Side-chain swaps in a nanobody against a Chitiniphilus nucleotidyltransferase domain protein

A cysteine, flanked in sequence by an aspartate and a valine, marks the helical site considered here on a nucleotidyltransferase domain-containing protein from Chitiniphilus. All structures and outcomes below are computer predictions, not measurements.

Target, possibly one domain of the protein: MSMEISNTWRRNELKVKLESLSDRGYQERVWVEGIMPHGVVHDDFDLAVHFIFDDTDLADDIQSCIGEFLFNQYEVDCVALVVKSIDVVFDRYGINRSDGFYIKTPEWDDVVFYAGKALSKLNELDEK

Starting nanobody: EVQLVESGGGLVQAGGSLRLSCVASGITISDDGFAWYRQPPGNERDWVATILDSLIDYADSVKGRFTVSRDNAKNTLYLQMNSLEPEDTATYYCWDITSDIWGQGTLVTVSS

Predicted structure:
């Protein structure tokens, strides 16, 4: 029996954001150098920030996302670390830096790592 | 090598208290996110509590009865369980979210 969520589109968007956050080569080519993938008009770090902090409840009430686009508490715990790691970067450096600035900070290592772990968990659970 | 070792489980009568410990090695407790889960006999693993930095959240079934804390000097995470009920009977696990490492579990049995 597959798990049930009400918003498959939002789940797919979350996976896309996690993929970009976990891929330093993509960040350098796309966000910093502006070399967009085929069929993509624009992408940058700010789109992930808006998704997490403005468009969804991931930053404000992540528990409410269970049943909408997260399956269970395991996913919540993994994604919450991504959100926290971004908050740490913003707390230390402010919110008005370039993408190239953020990805060079030592704290960005945690963003990349936690995003990769969260994406792995979501992919694992999608395959069940 | 990251290792988590739970202890403090045992047999206790309903209304009693226990404190579980989770000792970490190979990772610093203060730098990471951790959770307590429990697996009742014959059931799936249930979430109990999560600690991320200063944020602590609890499952509704344990709020007001269970408290998570940590001792950074001992690199140890604690679960204080008060007002225990038979429904709290389970193997309790700590989980390091970052490394995806679980402890071996410690059995808590609450008798009526």
């Amino acid at each position: 029996m597959s798990m049930e969520i009400s918003n498959t589109w939002r789940r797919n968007e979350l996976k896309v954001k996690l993929e970009s956050l976990s891929d330093r080569g993509y960040q350098e080519r796309v966000w910093v150098e502006g070399i967009m993938p085929h069929g993509v008009v624009h992408d940058d770090f700010d789109l992930a920030v808006h998704f997490i902090f403005d468009d969804t409840d991931l930053a404000d009430d992540i528990q409410s996302c269970i049943g909408e686009f997260l399956f269970n508490q395991y996913e919540v715990d993994c994604v919450a670390l991504v959100v926290k790691s971004i908050d740490v970067v913003f707390d230390r450096y402010g919110i008005n830096r370039s993408d190239g600035f953020y990805i060079k900070t030592p704290e960005w290592d945690d963003v990349v790592f936690y995003a990769g772990k969260a994406l792995s968990k979501l992919n694992e659970l999608d395959e069940k | 090598e990251v290792q988590l070792v739970e202890s403090g489980g045992g047999l206790v009568q309903a209304g009693g208290s226990l404190r579980l410990s989770c000792v970490a090695s190979g990772i610093t407790i203060s730098d990471d996110g951790f959770a307590w889960y429990r697996q009742p006999p014959g059931n799936e693993r249930d979430w109990v509590a999560t600690i991320l930095d200063s944020l602590i959240d609890y499952a509704d079934s344990v709020k007001g009865r269970f408290t998570v804390s940590r001792d950074n000097a001992k690199n140890t995470l604690y679960l204080q369980m008060n007002s225990l009920e038979p429904e709290d009977t389970a193997t309790y696990y700590c989980w390091d979210i970052t490394s995806d490492i679980w402890g071996q579990g410690t059995l808590v049995t609450v008798s009526s």

Numbering is sequential along each chain rather than by an antibody scheme, and swaps always refer to the nanobody. Each design is built on and compared with the incumbent, the best design so far. Initially this is the starting nanobody, which has no reliable predicted pose.

The first design, S99D/D100R, ranks worse than the start. The swaps move a negative charge along CDR3 and add a positive one, but neither sequence docks convincingly, so contacts offer no explanation.

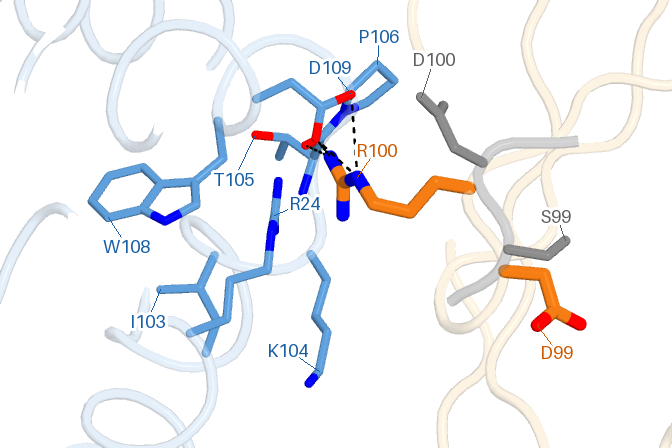
D100R/S99D near target Arg24, Lys104 and Asp109, with the old binder laid onto the new pose; old side chains are gray, new ones orange and target residues blue. Each close-up shows one of several predicted models, with close polar atoms joined by dashes; the discussion ignores those that don't recur across predictions.

I97A/T98I also ranks worse. It shrinks one CDR3 side chain and makes the next more hydrophobic, again without a dependable pose to interpret.

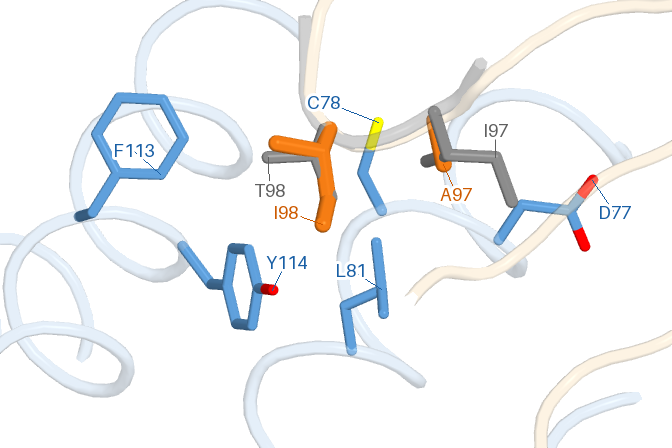
T98I/I97A with target Asp77, Cys78, Leu81, Phe113 and Tyr114.

With L52I/T98I, the modelled interface improves greatly, and the design becomes the incumbent. A credible pose emerges, with CDR2 Ile52 against target Ala80, Leu81 and Lys84, and CDR3 Ile98 against target Leu81, Phe113 and Tyr114. Two loops thus meet around Leu81, plausibly burying nonpolar surface, although neither swap can be credited alone.

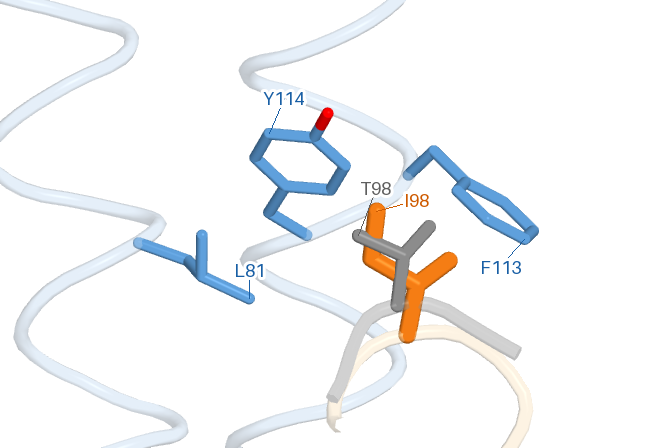
T98I with target Leu81, Phe113 and Tyr114.

I52S/D53F is expected to reduce affinity sharply. It removes both the Ile52 packing and a salt bridge from binder Asp53 to target Lys84, and the pose becomes uncertain. Either loss could be responsible.

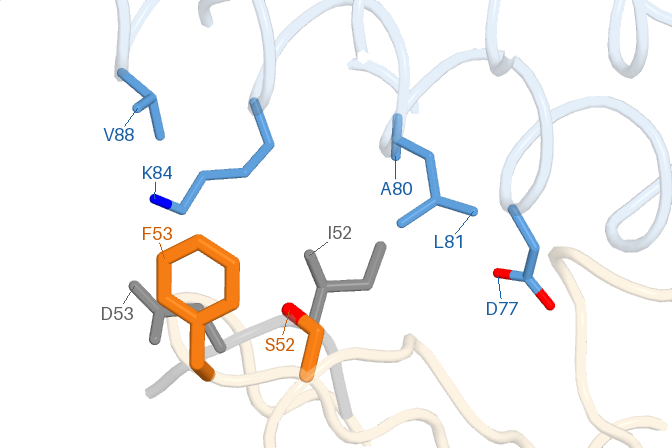
I52S/D53F laid onto the earlier pose, with target Ala80, Leu81, Lys84 and Val88.

D57T ranks better and is carried forward. In CDR2, Asp57 only grazes target Gln63, and Thr57 makes no persistent contact, while binder Ile98 gains packing against target Lys117. Shedding a charge near an acidic target may help, but the local contacts do not explain the gain.

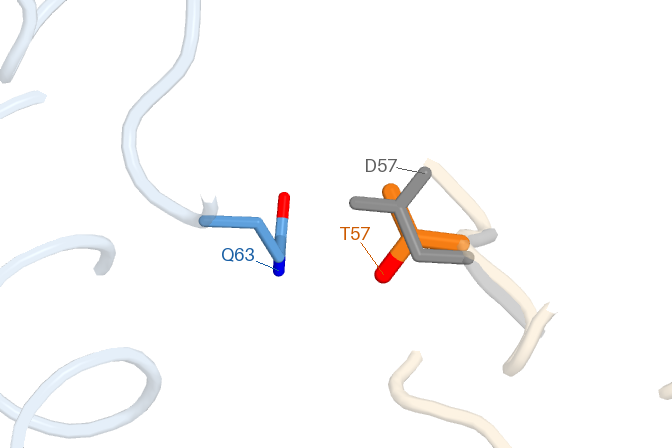
D57T with target Gln63.

The modelled interface deteriorates badly with I97Y. Binder Ile97 rests on target Asp77, Cys78 and Leu81, whereas the tyrosine variant has no trustworthy pose. The spot probably suits a medium aliphatic side chain and cannot accommodate a phenol ring.

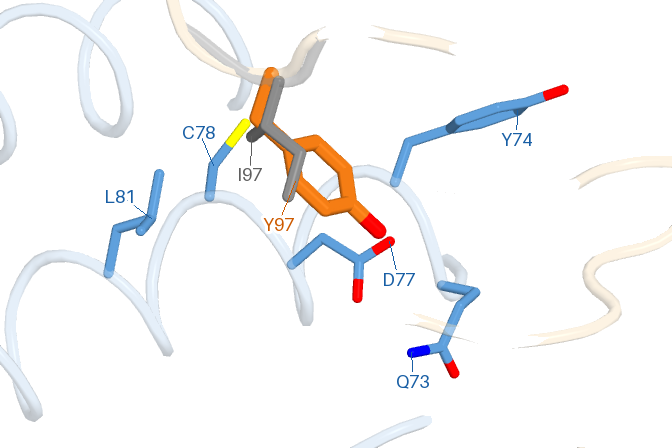
I97Y laid onto the earlier pose, with target Tyr74, Asp77, Cys78 and Leu81.

D31K/I98T is expected to enhance affinity, and both swaps are kept. In CDR1, a marginal contact from Asp31 to target Tyr114 becomes a backbone hydrogen bond with Lys31. The restored Thr98 loses target Leu81 but retains Phe113, Tyr114 and Lys117. The individual contributions are unresolved, but the pose evidently holds without isoleucine at 98.

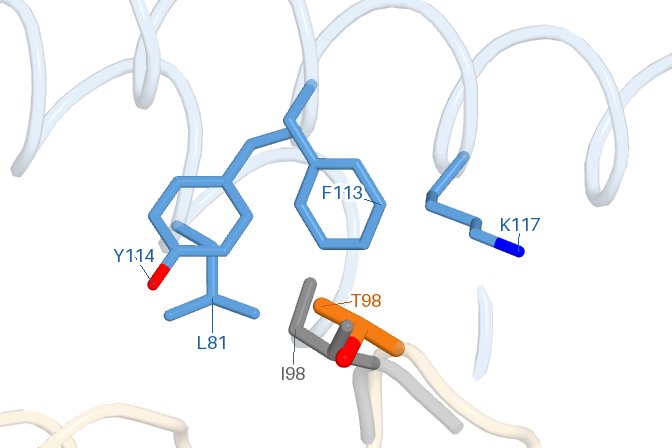
I98T with target Leu81, Phe113, Tyr114 and Lys117.

G33L/I97T ranks far worse. CDR1 Gly33 lies just within reach of target Leu81, so leucine may crowd it, while threonine offers less nonpolar surface to Cys78 and Leu81 than Ile97 does. The design no longer docks reliably.

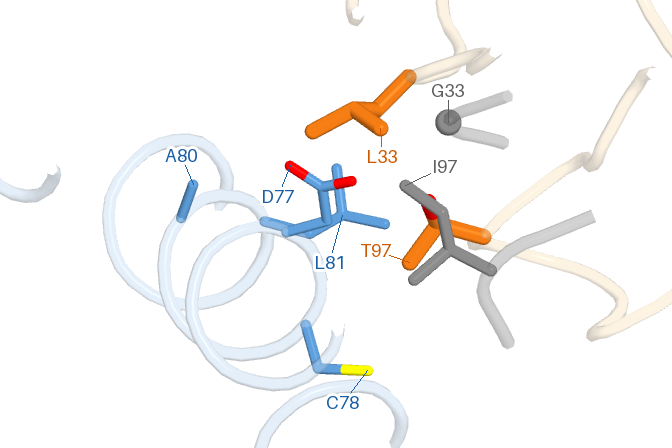
I97T/G33L with target Asp77, Cys78, Ala80 and Leu81.

For D100Q, the modelled interface deteriorates. CDR3 Asp100 forms a salt bridge with target Lys121 while lying near the like-charged Glu124. Glutamine removes that repulsion but offers Lys121 only a hydrogen bond, and binder Thr98 loses contact with target Lys117. The salt bridge appears to be worth more than the repulsion costs.

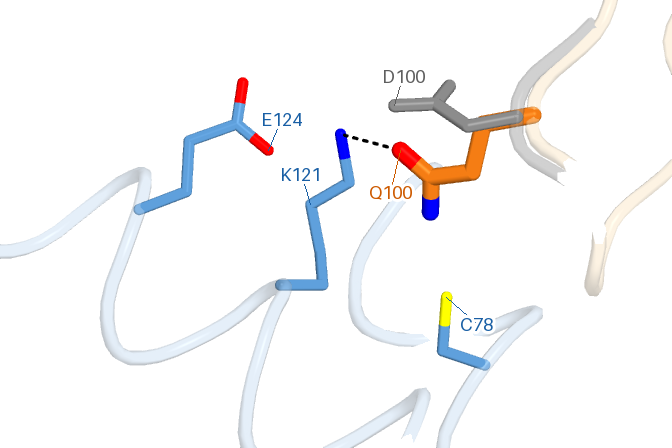
D100Q with target Lys121 and Glu124.

D53Y ranks better and joins the incumbent. Binder Asp53 touches and pairs with target Lys84, whereas Tyr53 spreads across Lys84, Ser85, Val88 and Tyr114. An aromatic ring can lie along the hydrocarbon part of a lysine, and the broader packing presumably outweighs the lost salt bridge.

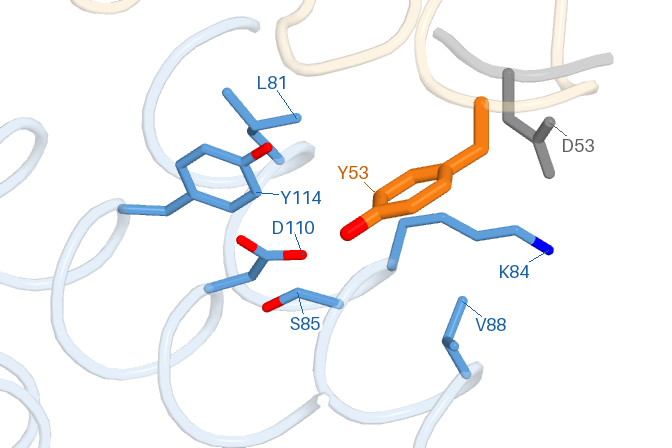
D53Y with target Lys84, Ser85, Val88 and Tyr114.

G33H/D100L is expected to reduce affinity substantially. Binder His33 contacts target Leu81 and Tyr114, hydrogen bonding to the latter, and framework Tyr37 gains a hydrogen bond to target Asp77. However, Leu100 trades the Lys121 salt bridge for packing on target Lys117, binder Lys31 and Tyr53 lose their hold on Tyr114, and Thr98 leaves Lys117. The new contacts seem to displace more useful ones.

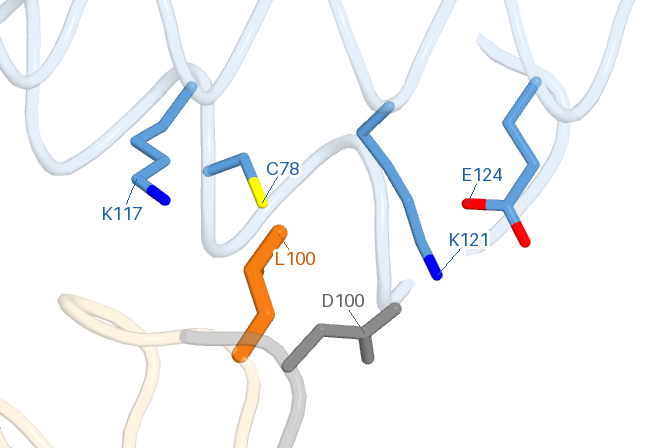
D100L with target Lys117, Lys121 and Glu124.

G33T/T50R likewise ranks far worse. Binder Thr33 packs against target Leu81. In CDR2, Thr50 touches and hydrogen bonds to target Asp77, while Arg50 forms a salt bridge with it and reaches Gln63 and Ala80. Binder Tyr37 and Tyr53 also gain hydrogen bonds, but Lys31 loses its bond to target Tyr114, and Tyr53 slips off Ser85 and Tyr114. Both designs that dock with a larger residue at 33 lose these Tyr114 contacts, which suggests crowding without isolating it.

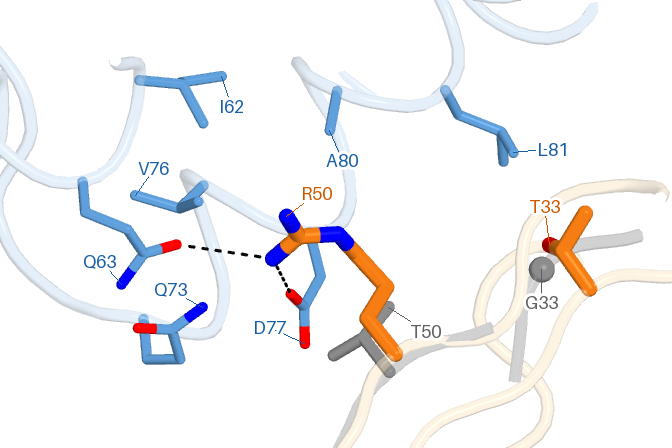
T50R/G33T with target Gln63, Asp77, Ala80 and Leu81.

D32T/T98V leaves the modelled interface about as good as before, and the incumbent stays. CDR1 position 32 only brushes target Leu81 and Tyr114 with either residue. Val98, similar in shape to threonine, keeps the same target partners, so the hydroxyl looks dispensable. Added contact between binder Leu55 and target Lys84 brings no evident benefit.

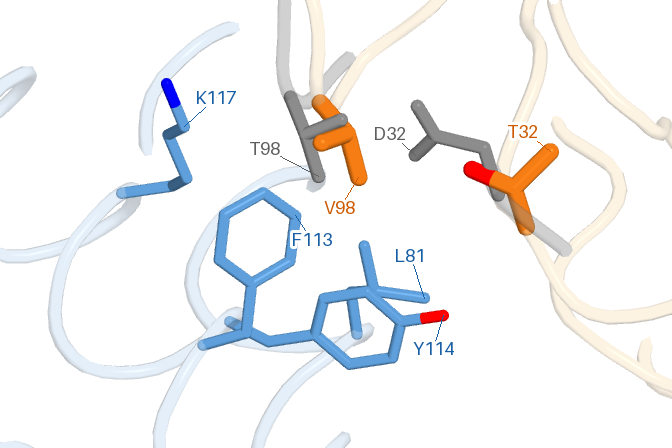
T98V/D32T with target Leu81, Phe113, Tyr114 and Lys117.

Y53A is expected to reduce affinity. Alanine scarcely reaches target Lys84 and gives up Ser85, Val88 and Tyr114, while binder Thr98 loses target Lys117. This single swap supports the value of the ring's packing.

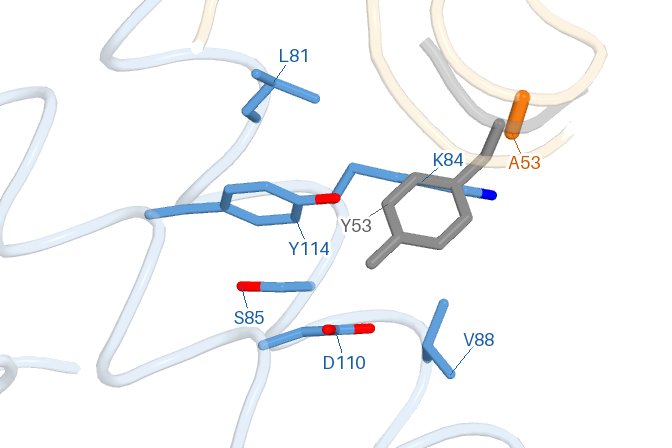
Y53A with target Lys84, Ser85, Val88 and Tyr114.

With A35K/Y53S, the modelled interface deteriorates severely and no clear pose remains. Serine gives up the ring at 53, and lysine replaces CDR1 Ala35, which just touches target Asp77. Despite its complementary charge, lysine may be too long for that space, though the two effects cannot be separated.

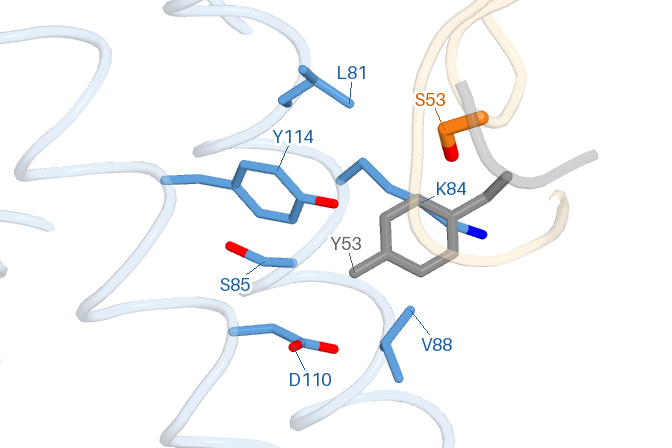
Y53S with target Lys84, Ser85, Val88 and Tyr114.

I52D/W95M ranks far worse. Binder Asp52 keeps target Leu81 but loses Ala80 and Lys84, placing a charge against nonpolar surface. In CDR3, Trp95 covers target Tyr74 and Asp77, whereas Met95 only skims Tyr74. Lost packing at either position could account for the decline.

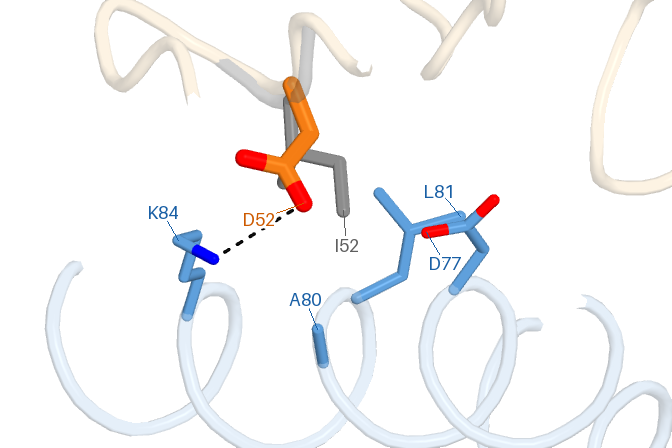
I52D with target Asp77, Ala80, Leu81 and Lys84.

K31E ranks about level with the incumbent and is not adopted. Binder Lys31 by now also forms a salt bridge with target Asp110. Glutamate loses it but preserves the backbone hydrogen bond to target Tyr114, so the charge at 31 appears to matter little.

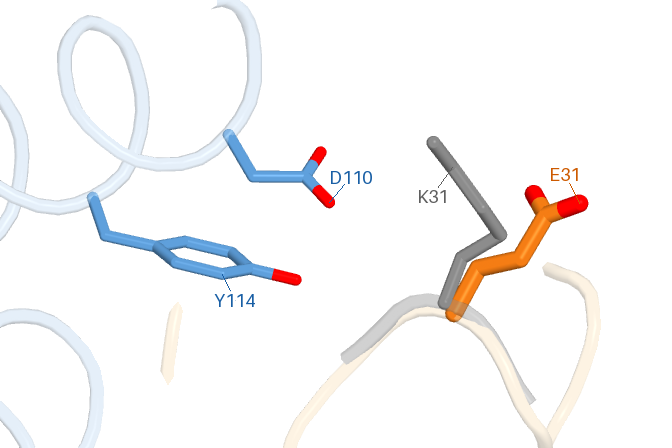
K31E with target Asp110 and Tyr114.

The best design overall carries D31K/L52I/D53Y/D57T, with position 98 back at its original threonine. It ranks far better than the start and has a confidently predicted interface.

Final nanobody: EVQLVESGGGLVQAGGSLRLSCVASGITISKDGFAWYRQPPGNERDWVATIIYSLITYADSVKGRFTVSRDNAKNTLYLQMNSLEPEDTATYYCWDITSDIWGQGTLVTVSS

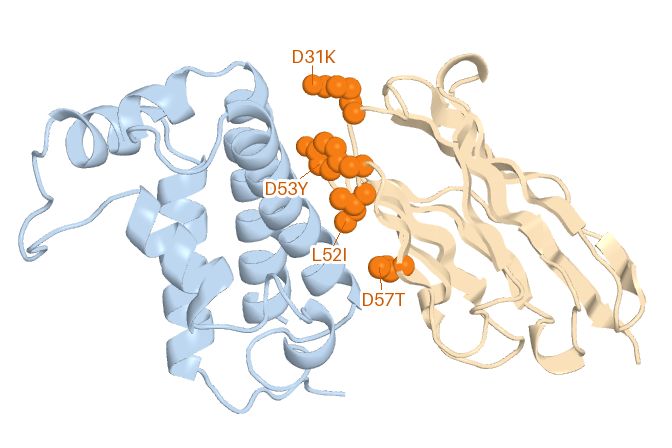
The final complex, with the target pale blue, the binder pale orange and side chains that differ from the start shown as orange spheres.

On this target, the predictions favor hydrophobic packing around Leu81, with binder Ile52 on its Ala80 side and Ile97 on its Cys78 side. They favor tyrosine at binder position 53, spanning target Lys84, Ser85, Val88 and Tyr114, and aspartate at 100 to pair with target Lys121. Position 98 accepts a beta-branched residue against target Phe113, Tyr114 and Lys117. Position 31 supports a backbone hydrogen bond with either lysine or glutamate, and 57 does better as threonine than as aspartate. Binder Thr50 and Trp95 meet target Asp77, while Trp95 and the framework residues Tyr37, Trp47 and Trp102 cover target Gln73 and Tyr74, although none of these is tested alone.

The predictions disfavor a bulky ring at binder position 97, a very small side chain at 53 and loss of the acid at 100. On the weaker evidence of paired swaps, they also argue against polar residues at 52, smaller ones at 95 or 97, any side chain at 33, and long basic residues at 35 or 50, even where these add hydrogen bonds or a salt bridge.